How does a nanobody hold a surface where long charged side chains sit beside hydrophobic ones, across helices, strands and loops? That is the problem posed by this site on large ribosomal subunit protein uL22 from Cenarchaeum symbiosum.

Target sequence: MGDFGYSFEGYDPTRHVRASLREKQISHKHAREISLHIRGMTVEKARDFLQAVIEKKRAVPFRRFKRQVGHRSDPGVMAGRYPEKSAAEFIKLLDNLESNAEYKGMDLDRLTIVGAVAHKGILIKRFIPRAMGRSTPKNNVLTHVELVAREA

Starting nanobody sequence: EVQLLESGGGEVQPGGSLRLSCAASGFTIGDYVVSWYRQAPGKQREWVSHINLGGYTNYAESVKGRFTISRDNAKNTLYLQMSSLRAEDTAVYYCARDNDRGLIGIDVWGQGTLVTVKP

Every structure and binding outcome here comes from prediction, and none from measurement. Numbering is sequential along each chain and follows no antibody scheme. Each mutant is made from, and compared with, the running best, initially the starting nanobody.

## Mutant 1

In what direction, if any, do G54L and D100P move binding? Sharply downward, by prediction. Binder G54 in CDR2 only grazes target H37, and D100 in CDR3 grazes target L36 and R39. The mutant has no reliable pose, so contacts cannot explain the drop.

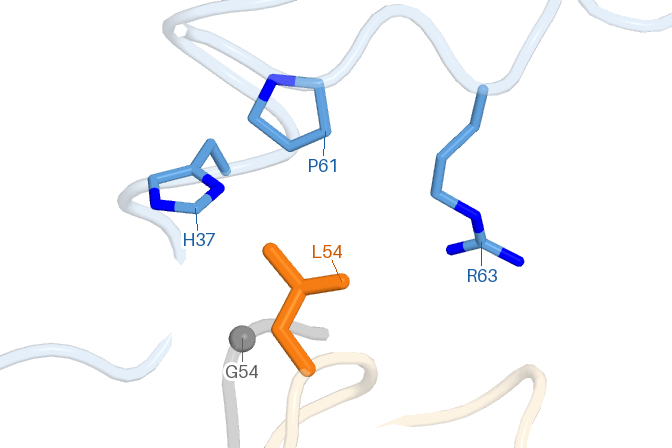
G54L is shown with the old residue gray, the new one orange, and target H37, P61 and R63 blue. Throughout, dashed lines are the polar contacts of just the one model drawn; the text counts only contacts that most of the models share.

## Mutant 2

How do D100P and G102R affect the bound state? The modelled complex is stabilised, and this becomes the running best. Both binder positions go from marginal to definite contact: P100 rests against target L36, and R102 makes a backbone hydrogen bond to target R39. Adding proline and removing glycine may also stiffen CDR3, but neither substitution can take sole credit.

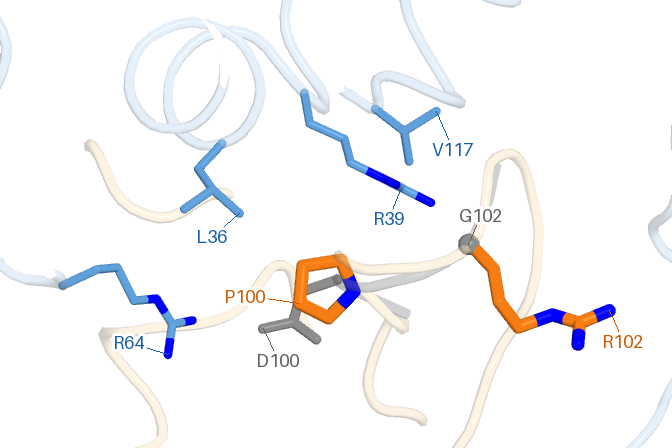
D100P and G102R appear with target L36, R39, R64 and V117.

## Mutant 3

Suppose G54L and R102A are introduced: what happens to binding? Predicted binding stays about level, and neither is kept. In a shifted pose, binder L54 reaches target H37, M41, F49 and P61. Binder A102 retains the backbone hydrogen bond to target R39 while L103 loses its own, so gains and losses may cancel.

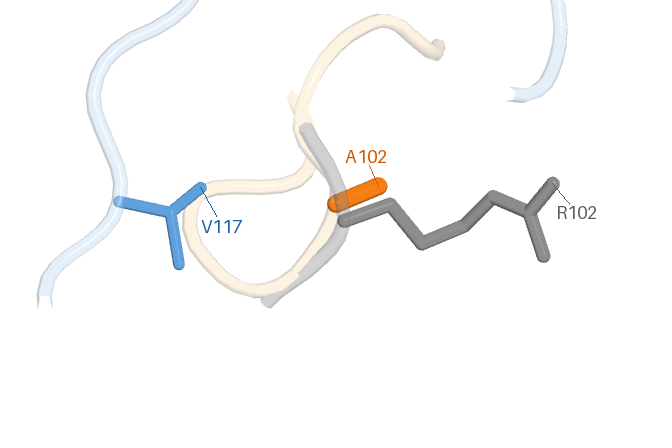
R102A is drawn beside target V117.

## Mutant 4

How would D31Q and I104D change the interaction? They are expected to change its strength little, and the running best stands. Binder position 31 has no stable contact either way. I104 lies against target G10, Y11 and V148, whereas D104, in a different pose, forms salt bridges with target R15 and R150 and a hydrogen bond to H16. Charge pairing may offset the lost hydrophobic contact.

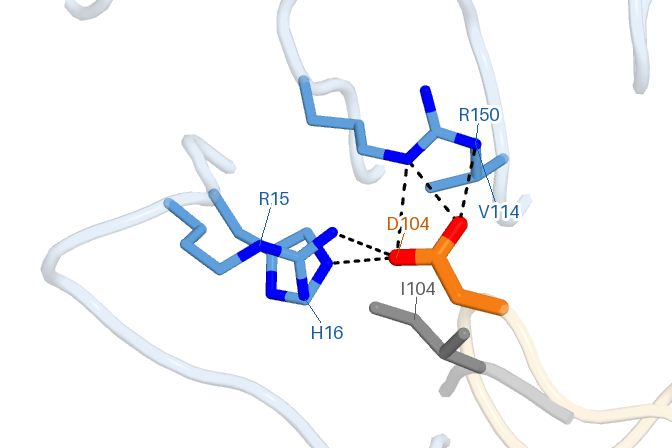
I104D appears with target R15, H16, V114 and R150, the old binder overlaid on the new pose.

## Mutant 5

Is the R101N mutant going to bind better, worse or equally? Far worse, the prediction says. Binder R101 sits near target R32, so removing a like charge might seem helpful, yet no dependable pose emerges. The contacts leave this unexplained.

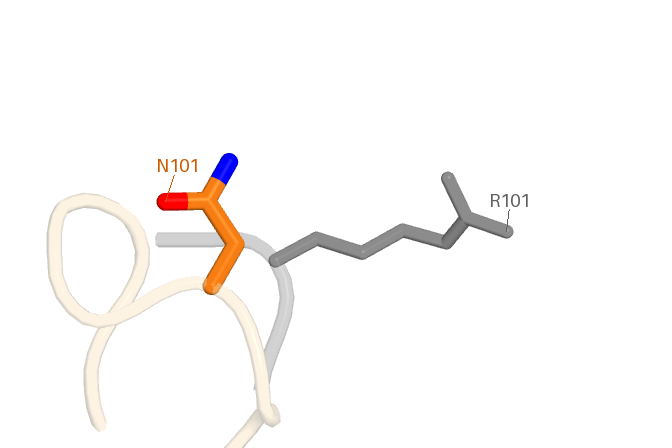
R101N is shown with the old binder overlaid on the new pose and no target residue close enough to draw.

## Mutant 6

What kind of news are Y56F and R102S for binding? Bad news: predicted binding suffers. Binder F56 still covers target M41 and K45, adding G40, but S102 lacks the backbone hydrogen bond to target R39. The pose shifts, and binder N58 loses its hydrogen bond to target T112. Either substitution could be responsible.

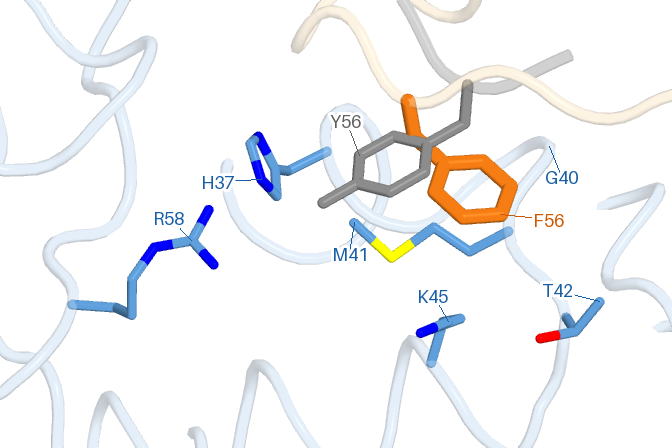
Y56F is drawn among target H37, G40, M41, T42, K45 and R58.

## Mutant 7

Which way, if any, do R102W and L103Y move binding? Steeply downward, as computed. The pose shifts, with binder W102 spreading over a target patch that includes G10, Y11 and V148, and Y103 leaving target E146 and V148 for F8 and E9. Both positions lose their backbone hydrogen bonds to target R39, suggesting that the larger rings together displace the loop.

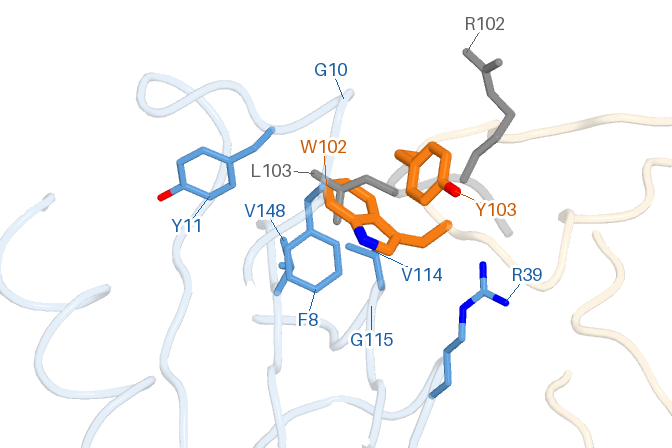
R102W and L103Y appear with target F8, G10, Y11, R39 and V148, the old binder overlaid on the new pose.

## Mutant 8

What impact does Y59F have on the bound state? It is slightly stabilised in the model, and Y59F joins the running best. With or without its hydroxyl, this CDR2 ring only brushes target A152. Binder L53 gains contact with target L36 while binder W47 leaves target R150, so any benefit is probably indirect.

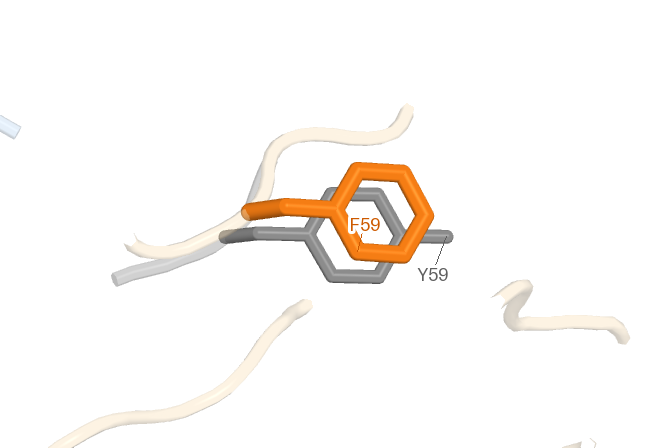
Y59F is shown with no target residue near enough to draw.

## Mutant 9

If G54L goes in alone, what happens to binding? Computed binding stays roughly put, so the substitution is not kept. Leucine gives the binder a side chain to lay against target H37, F49 and P61. However, binder D98 loses its packing against target R39, and binder L103 its backbone hydrogen bond there, which may cancel the gain.

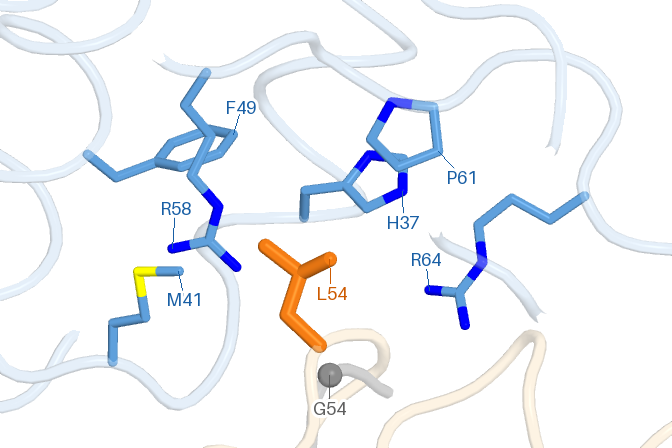
G54L is drawn with target H37, M41, F49, R58, P61 and R64.

## Mutant 10

How would Y56L and R102K alter the interaction? They are predicted to weaken it greatly. The binder docks differently: position 56 leaves target M41 and K45 for D107, and the backbone hydrogen bond at 102 moves from target R39 to R150. Conserving hydrophobicity and positive charge is apparently not enough to hold the pose.

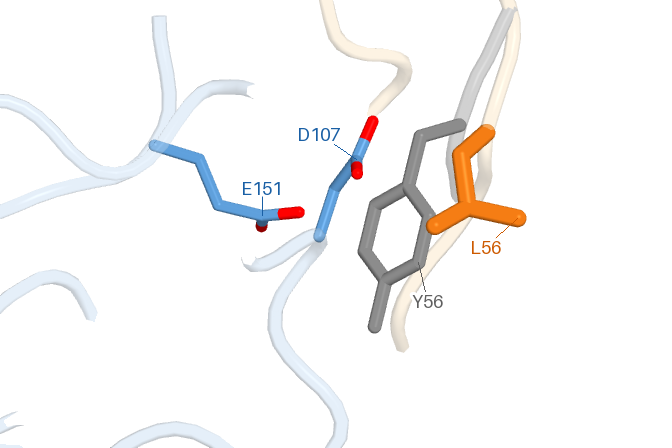
Y56L appears with target D107 and E151, the old binder overlaid on the new pose.

## Mutant 11

Will the I104Y mutant bind any differently? Yes, it is expected to bind worse. Binder I104 nestles against target G10, Y11, H16 and V148. Tyrosine trades target Y11 for F8 and V114 and hydrogen bonds to H16, but binder L103 loses its hold on target R39 and G115. The bulkier ring may fit at its neighbour's expense.

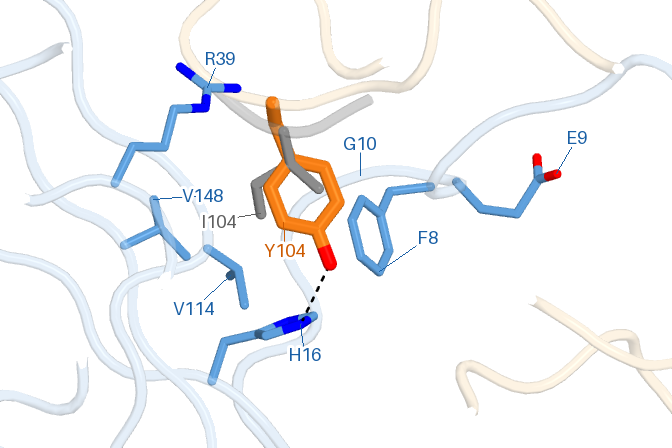
I104Y is drawn among target F8, G10, H16, R39, V114 and V148.

## Mutant 12

Are P100E and I104D good, bad or neutral news? Very bad: predicted binding falls far, with no trustworthy pose. The binder gives up proline against target L36 and isoleucine against the patch around target V148. Carboxylates probably replace these nonpolar contacts poorly, although I104D is tolerated in the different pose of mutant 4.

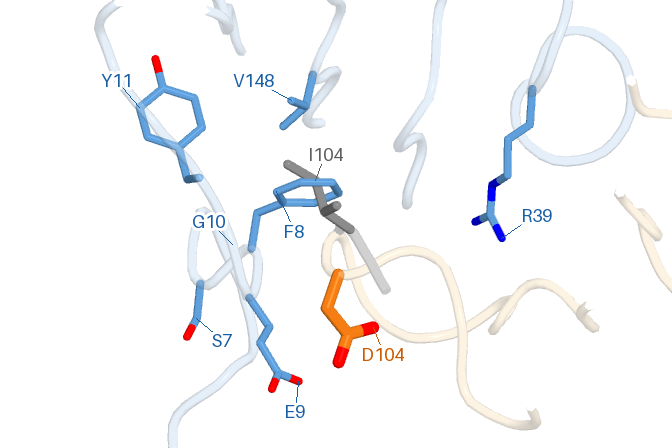
I104D is shown with target F8, E9, G10, Y11, R39 and V148.

## Mutant 13

In what direction, if any, do Y56Q and P100D take binding? Far downward in the prediction, which yields no convincing pose. The binder loses the ring that covers target M41 and K45 and the proline beside target L36. Polar replacements plausibly pack less well, but their effects cannot be separated.

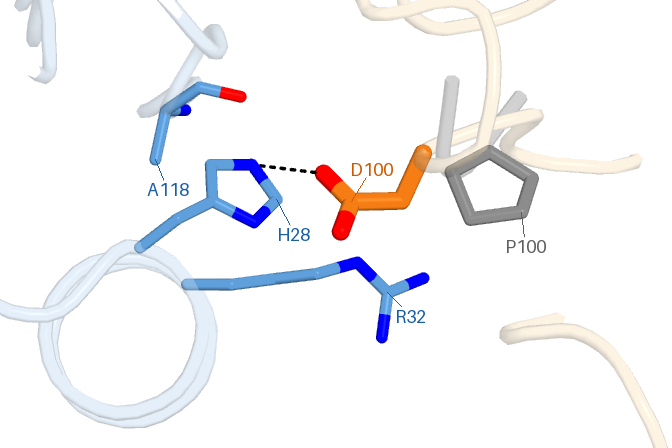
P100D appears with target H28, R32 and A118, the old binder overlaid on the new pose.

## Mutant 14

How do G54L and I106K bear on the bound state? The computed complex is stabilised, and both enter the running best. Binder L54 again meets target H37, F49 and P61, with the same losses at R39 as in mutant 9. Binder I106 skims target F8, whereas K106 skims E9. Since G54L alone is neutral, lysine seems to tip the balance, perhaps through loose attraction to that glutamate.

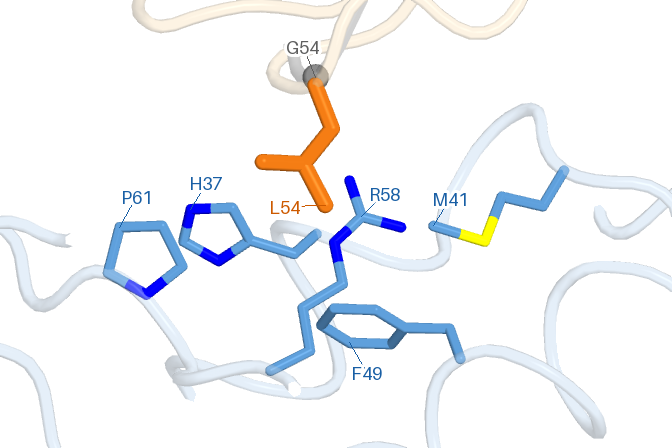
G54L is drawn with target H37, M41, F49, R58 and P61.

## Mutant 15

With H50A and L54S introduced, what happens to binding? Predicted binding decreases sharply. Binder H50 presses on target G40 and hydrogen bonds to its backbone, while alanine makes no lasting contact. Binder S54 only grazes target H37 and M41, giving up leucine's packing. Both side chains are probably too short to fill their places.

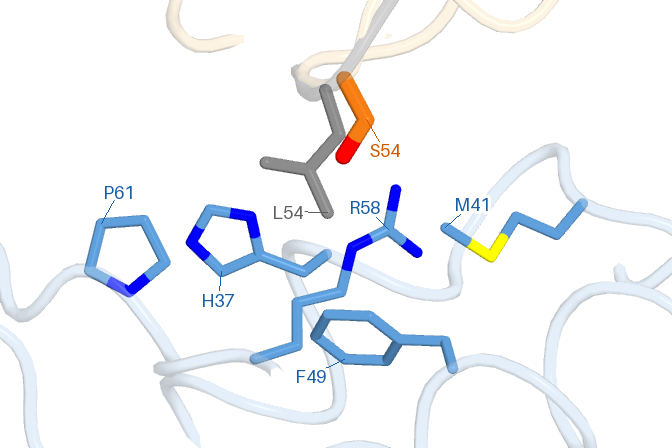
L54S is shown with target H37, M41, F49, R58 and P61.

## Mutant 16

What would H50T and N52Q do to the interaction? They would weaken it greatly, according to the model, leaving no reliable pose. Binder H50 and N52 hydrogen bond to the target backbone, the first at G40 and the second at H37 and R39. Such bonds demand precise geometry, which polar side chains of different lengths may miss.

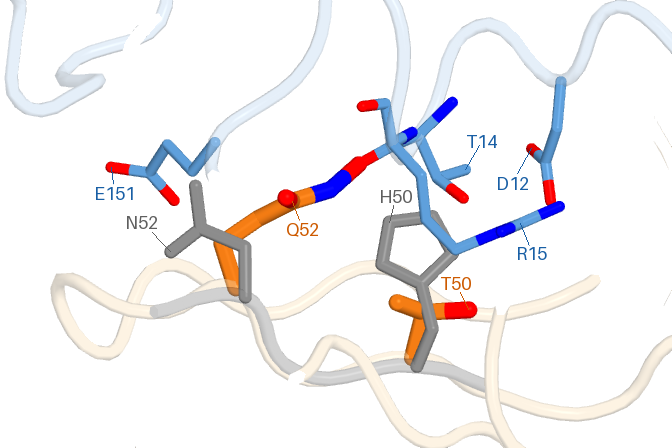
H50T and N52Q appear with target D12, T14, R15 and E151, the old binder overlaid on the new pose.

## Mutant 17

Is the mutant with V33E and L103Y going to bind better, worse or equally? Far worse, by prediction. In a different pose, binder position 33 leaves target R39 for a salt bridge with K45. Binder position 103 abandons target G115 and E146 to V148 for the region around H37 and F49. These new contacts apparently fail to replace the old ones.

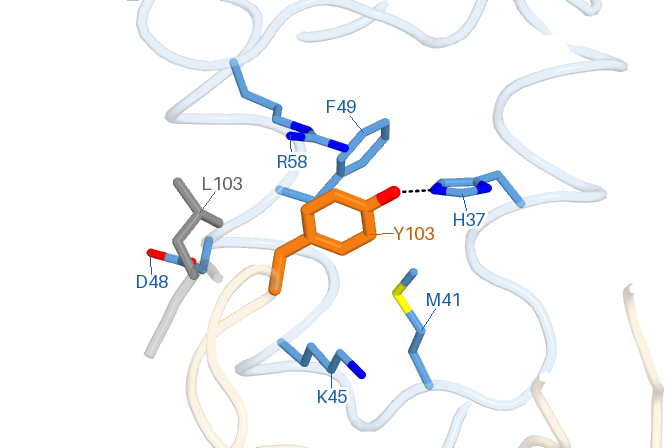
L103Y appears with target H37, M41, K45, D48, F49 and R58, the old binder overlaid on the new pose.

## What the target wants

The overall best is mutant 14, which carries G54L, Y59F, D100P, G102R and I106K. It has a confidently modelled interface and is predicted to bind far better than the starting nanobody.

Final sequence: EVQLLESGGGEVQPGGSLRLSCAASGFTIGDYVVSWYRQAPGKQREWVSHINLLGYTNFAESVKGRFTISRDNAKNTLYLQMSSLRAEDTAVYYCARDNPRRLIGKDVWGQGTLVTVKP

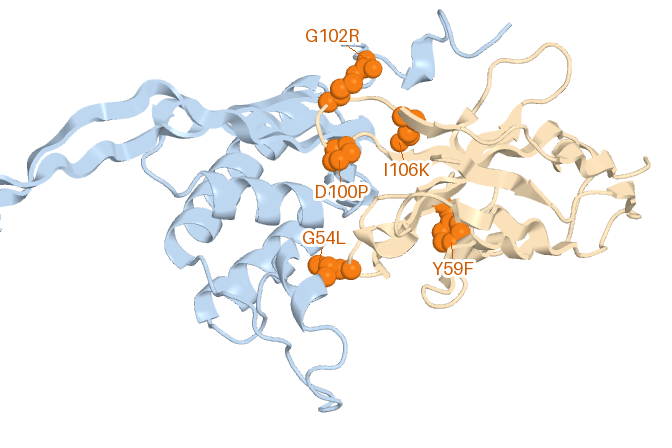
The whole final complex shows the target in pale blue and the binder in pale orange, with side chains that differ from the start as orange spheres.

The predictions favor a binder centred on the target stretch from L36 to G40. Binder H50 and N52 hydrogen bond to its backbone. Around target R39, the binder supplies packing from V33, a salt bridge from D98 and backbone hydrogen bonds from N99 and R102.

On either side, they favor fitted hydrophobic packing: binder L53 and P100 against target L36, tyrosine at binder 56 over target M41 and K45, and branched aliphatic side chains at binder 103 and 104 around target V148. Leucine at binder 54 fits beside target H37 and F49, but comes with a gain only alongside K106. At the rim, binder Y37, N58 and E61 provide polar partners for target E9, T112 and R110, respectively.

The predictions disfavor aromatic rings at binder 102 to 104, acids at 100, and replacing H50, N52, Y56 or R101. Apart from R101N and I104Y, these warnings rest on paired substitutions, so individual blame is uncertain. Overall, they favor keeping the established pose over gaining contacts that move it.